The target is the beta subunit of phenylalanyl-tRNA synthetase from Mycoplasmatota.

Target sequence: MILVHKLSNQFKNCTLLSIDTRVKITQKITIENYLFLFDDQGNVGSINVFDDEDILSASEKRFFSLNEHLSNKVKAKATQANLKINDSKKFVYVEILKREVHPKSEKLFVLTLSDGQKEFQVVTNTLDSTEGKVVLVALPGSITALGAEILEGKMLDVTSSGMLVGYSSLGFAQEGLVFGSLENIGKEFQI

Starting minibinder: MFLRVFSADEGRILAKMDPENLAKLMKKLIKEGRENDRFIVVFEDGSTKKMTAKEFLKLLEELMQ

All structures and binding effects here are computed rather than measured, so they may be mistaken.

## Position 21

The binder's N21, in its first helix, rests against the target's L35. Is N21Y a good idea or a bad one for binding?

A bad idea: predicted binding drops sharply. No reliable binding arrangement emerges, so there are no new contacts to inspect. The tyrosine ring may be too bulky here.

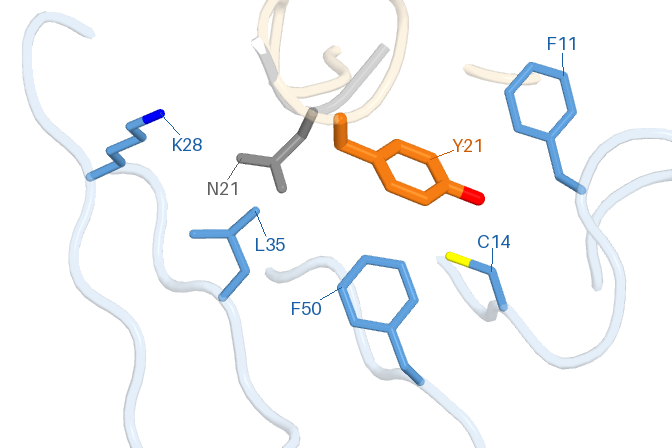
N21Y near target K28, L35 and F50, with the old side chain gray, the new one orange and target residues blue. In every panel, a dashed line is a polar contact in that particular model; the text follows the consensus of the predictions, so the two can differ.

## Positions 4, 14 and 17

On the binder's strands, R4 forms a salt bridge with target E149 and a hydrogen bond to G147's backbone, L14 touches target S8 and F11, and M17 touches target N48 and F50. Do R4M, L14F and M17F together sacrifice binding strength?

Yes, much of the predicted strength is lost, and the binder's placement becomes uncertain. Losing the salt bridge or crowding the strand with rings could each be responsible.

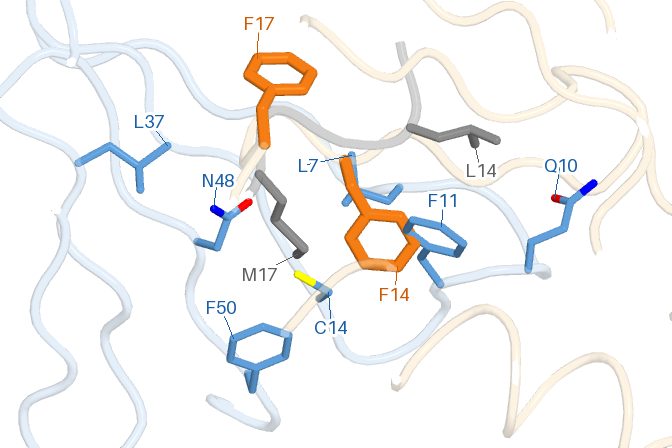
M17F and L14F, overlaid on the earlier pose, near target F11, N48 and F50.

## Positions 14, 16 and 39

Binder L14 touches target S8 and F11, and binder F39 touches target Q10. Binder K16 lies against target L16, pairs with E149 and makes a backbone hydrogen bond to N48. Could you say whether L14A, K16R and F39W make a favourable combination?

They are predicted to be strongly unfavourable, yielding no trustworthy complex. Alanine offers less packing surface while arginine and tryptophan need more room, but their effects cannot be separated.

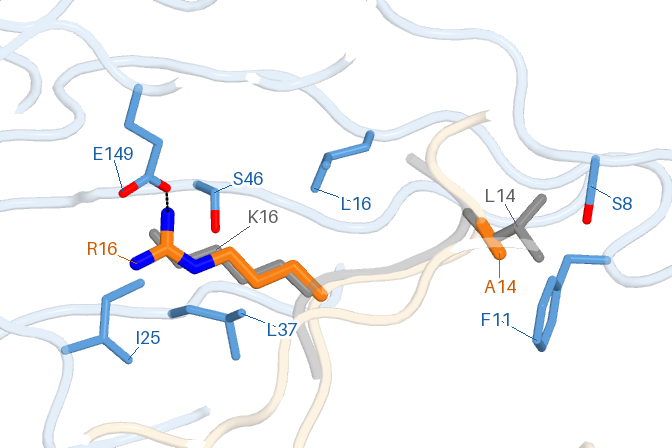
K16R and L14A near target S8, F11, L16 and E149.

## Positions 4, 13 and 20

Binder R4 pairs with target E149, and binder E20 with target K28. The binder's loop residue I13 nestles against target H5, L146 and G147, with a backbone hydrogen bond to L146. Are R4K, I13K and E20Y a good idea?

No, predicted binding falls steeply, and no dependable pose remains. Placing a charge in I13's largely nonpolar surroundings is one plausible cause, though both salt bridges are also altered.

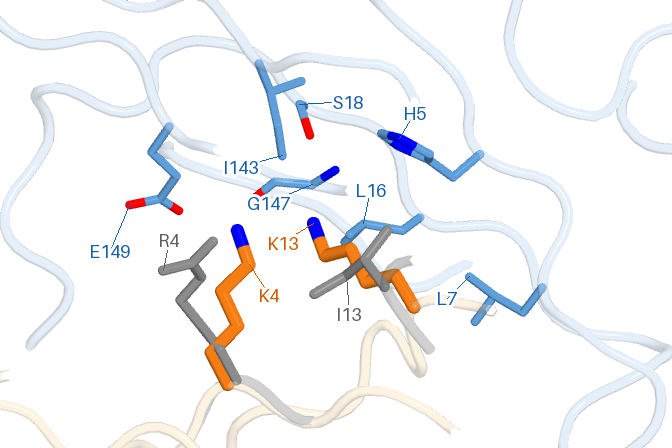
I13K and R4K, overlaid on the earlier pose, near target H5, G147 and E149.

## Positions 4, 14 and 16

Binder R4 and K16 both pair with target E149, while binder L14 meets target S8 and F11. Does combining R4F, L14Y and K16R cost binding strength?

Yes, a great deal in the prediction, which cannot settle on a pose. The aromatic rings may fit poorly, but no single mutation can be blamed. The starting sequence remains the working design.

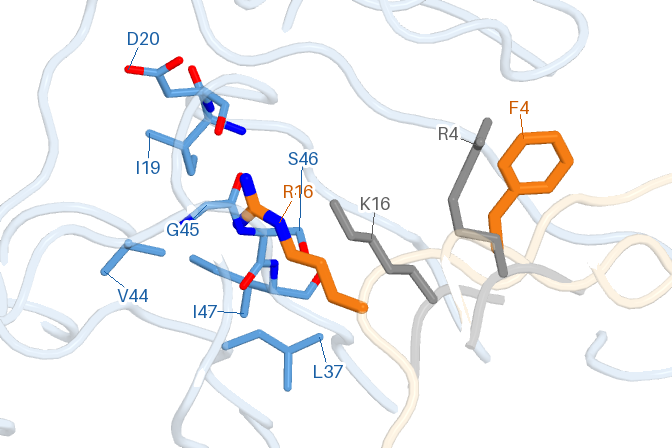
K16R and R4F, overlaid on the earlier pose, near target I19, L37 and S46.

## Positions 13, 15 and 16

Binder I13 touches target H5, L146 and G147, binder A15 touches target F11, and binder K16 contacts target L16, N48 and E149. Would I13L, A15V and K16I be favourable?

Yes, predicted binding improves, and all three enter the working design. Binder L13 trades packing on target H5 and L146 for L16, V15 adds target L7, and I16 gives up the salt bridge but reaches target L37. The backbone hydrogen bonds to L146 and N48 survive, though binder R4 loses its bond to G147. Valine and isoleucine suit strands and nonpolar surfaces, which may explain the shared gain.

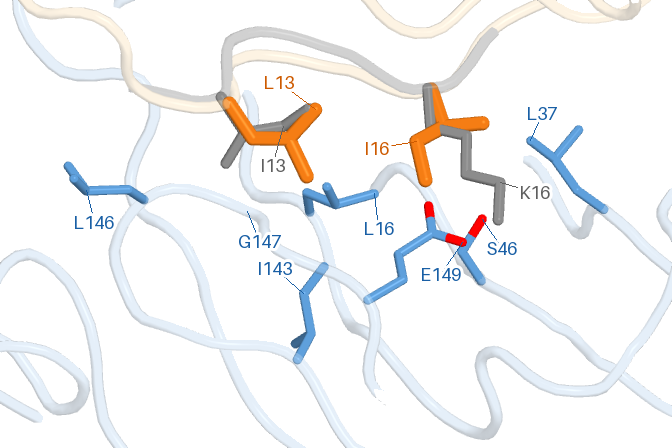
K16I and I13L near target L16, L37, L146 and G147.

## Positions 13, 26 and 37

Binder L13 lies against target L16 and G147, M26 against target F11, and D37 only grazes target Q10. Good idea or bad: L13I, M26I and D37E?

A good idea: predicted affinity rises, and all three are kept. The restored I13 regains target H5 and L146 while retaining L16. Binder I26 and E37 touch what their predecessors did, and binder L29 loses contact with F11. Fuller packing at position 13 may help, but it is not tested alone.

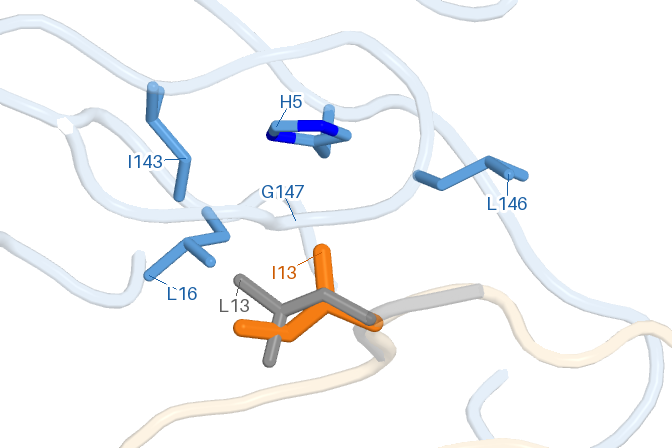
L13I near target H5, L16, L146 and G147.

## Position 10

The binder's loop residue E10 forms a salt bridge with target R62. Does E10H sacrifice binding strength?

Yes, the predicted loss is large. Histidine merely brushes target L146, binder R12 loses its hydrogen bonds to the backbones of target K6 and R62, and binder I16 leaves target L16. The negative charge probably anchors this loop and offsets repulsion between R12 and R62.

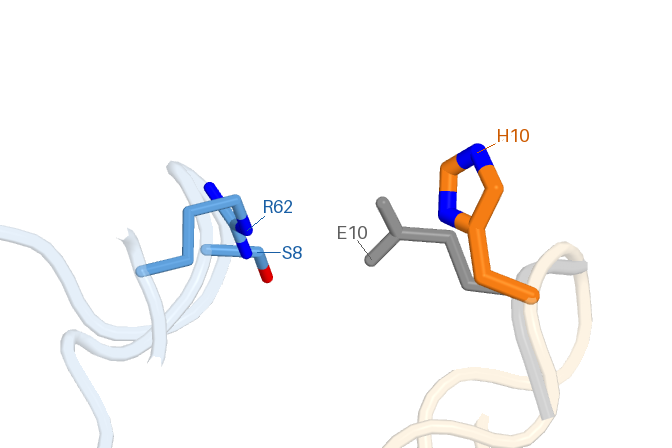
E10H near target S8 and R62.

## Position 4

Binder R4 packs against target E149 and pairs with its charge. Is R4Y, on its own, a favourable change?

No, it is predicted to be highly unfavourable, leaving no convincing pose. Tyrosine cannot form the salt bridge, which suggests that this pairing matters. The earlier lysine variant keeps the charge yet also fares poorly, although it carries other mutations.

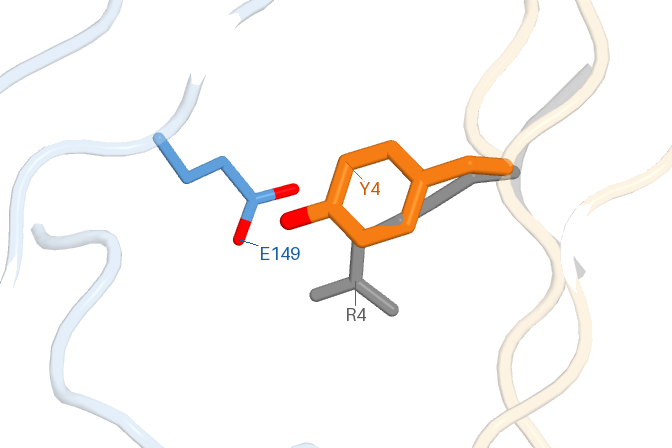
R4Y, overlaid on the earlier pose, beside target E149.

## Position 34

The binder's loop residue R34 touches target N9 and hydrogen-bonds to its backbone. Is R34M a good idea or a bad one?

Neither, really: predicted binding holds about steady, and the working design keeps R34. Methionine only skims target N9 and Q10, while binder E37 gains a hydrogen bond to Q10, perhaps compensating.

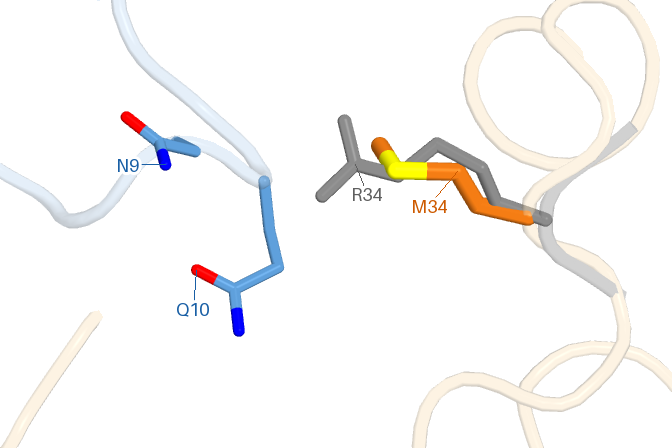
R34M near target N9 and Q10.

## Positions 14, 15 and 29

Binder L14 touches target Q10 and F11, V15 touches target F11, and L29 touches target Q10. Do L14F, V15I and L29R give up binding strength?

Yes, predicted binding is far weaker. Binder R29 still meets Q10, but F14 now faces target H5, L16, I143 and G147, and I15 faces target L7 and N48. Both leave F11, while binder E10's salt bridge and R12's hydrogen bonds disappear. The larger side chains may push the strand out of place.

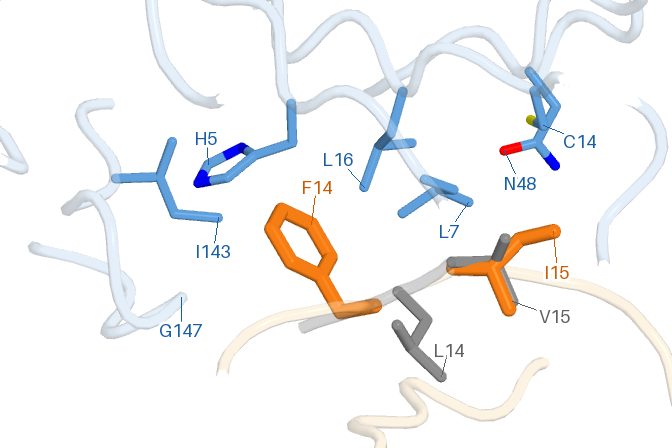
L14F and V15I near target H5, L7, L16 and N48.

## Position 7

S7, on the binder's first strand, hydrogen-bonds to target Q10. Might S7D be favourable?

Yes, predicted binding improves, and D7 joins the working design. It keeps the same hydrogen bond, while binder R34 loses its packing against target N9. The contacts do not explain the gain, though a charged carboxylate may accept glutamine's hydrogen bond more strongly.

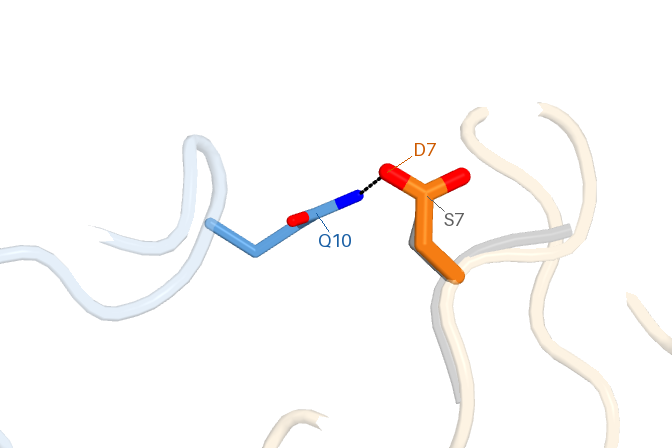
S7D beside target Q10.

## Position 14

Binder L14 sits against target Q10 and F11. Is L14K a good idea for binding?

No, predicted binding drops. The pose shifts, and lysine scarcely reaches target L16. Binder V5 and D7 pick up contacts, but binder R4 loses target E149 and F6 loses target G147. Leucine's nonpolar fit probably helps position the binder.

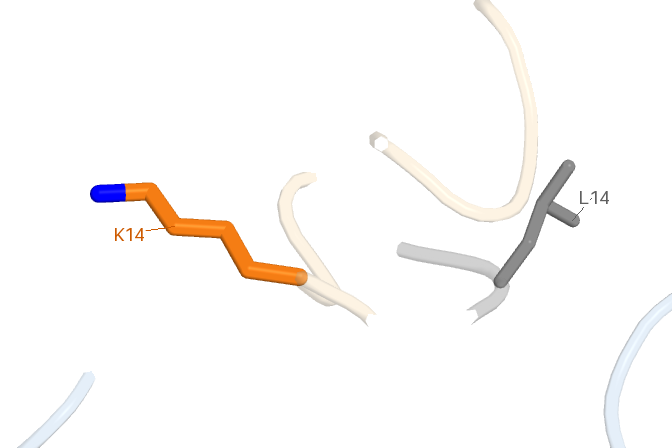
L14K, with the old binder overlaid on the new pose and no target residue close enough to draw.

## Positions 4, 25 and 39

Binder R4 pairs with target E149, L25 touches target F11, and F39 touches target Q10 and F11. Do R4L, L25Y and F39M sacrifice strength?

Yes, predicted binding is much poorer, with no credible pose. Given the R4Y result, losing arginine might be enough, though the packing around F11 could suffer too.

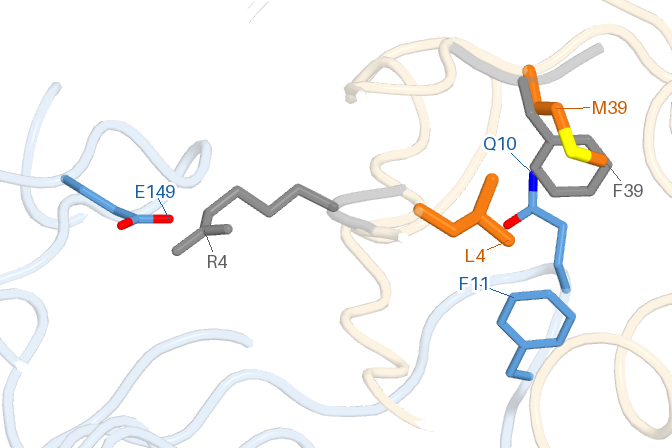
F39M and R4L, overlaid on the earlier pose, near target Q10, F11 and E149.

## Position 20

E20, in the binder's first helix, forms a salt bridge with target K28. Would you call E20H favourable?

It is roughly neutral for predicted binding, and E20 stays. Histidine makes only glancing contact with K28. Binder D18 also pairs with that lysine, which may make E20's bridge dispensable.

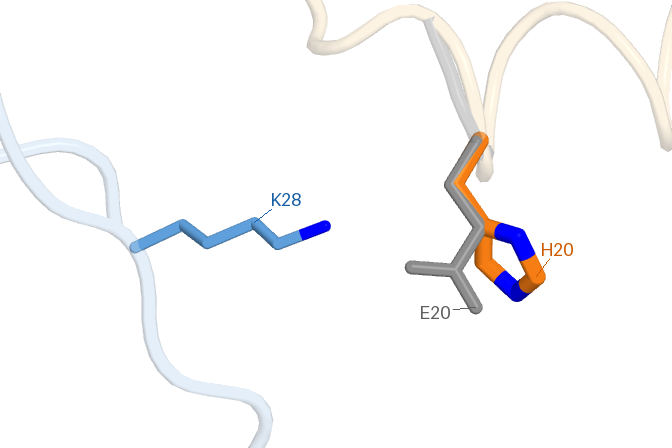
E20H beside target K28.

## Position 12

The binder's loop residue R12 hydrogen-bonds to the backbones of target K6 and R62 and packs against L146 and R62, despite sharing the latter's charge. Good idea or bad: R12T?

A bad idea: predicted binding weakens. Threonine retains only L146, and binder L14 loses target Q10, although binder R34 gains contact with target N9. Arginine's reach and hydrogen bonds apparently outweigh the repulsion.

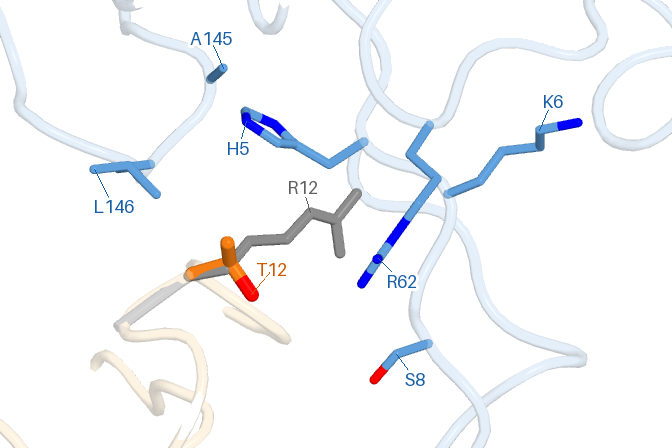
R12T near target K6, R62 and L146.

## What this target wants

The best design is the S7D variant, which also carries A15V, K16I, M26I and D37E. Its predicted binding is far better than the starting design's, and its interface is modelled with confidence.

Final sequence: MFLRVFDADEGRILVIMDPENLAKLIKKLIKEGRENERFIVVFEDGSTKKMTAKEFLKLLEELMQ

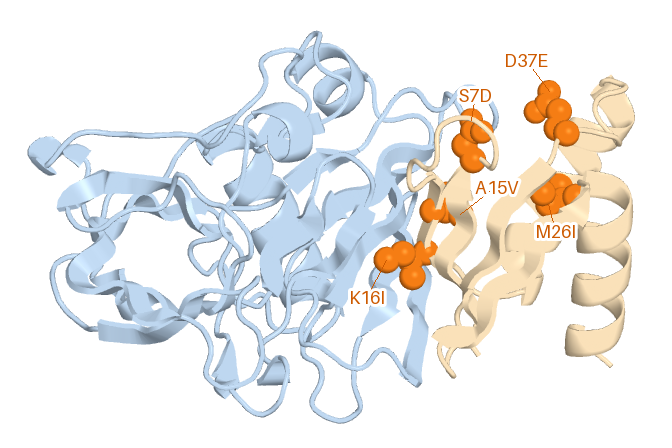
The whole final complex, with the target pale blue, the binder pale orange and side chains that differ from the start as orange spheres.

The predictions favor a nonpolar stretch of binder: I13 against target H5, L16 and L146, L14 and V15 against target F11, and I16 against target L16 and L37, with backbone hydrogen bonds to L146 and N48. Binder L25, I26, L29 and F39 also surround F11. Binder F2 covers target residues 25 to 28, though it is never varied.

Around this core, they favor binder R4 for target E149, an acidic residue at binder position 10 for target R62, binder R12 for its backbone partners, and aspartate at binder position 7 for target Q10. Binder positions 20 and 34 each tolerate the one substitution tested alone.

They argue against replacing R4, E10 or R12, putting lysine at position 14, or placing tyrosine at position 21. Aromatic rings at position 14 also look risky, although they appear only alongside other mutations.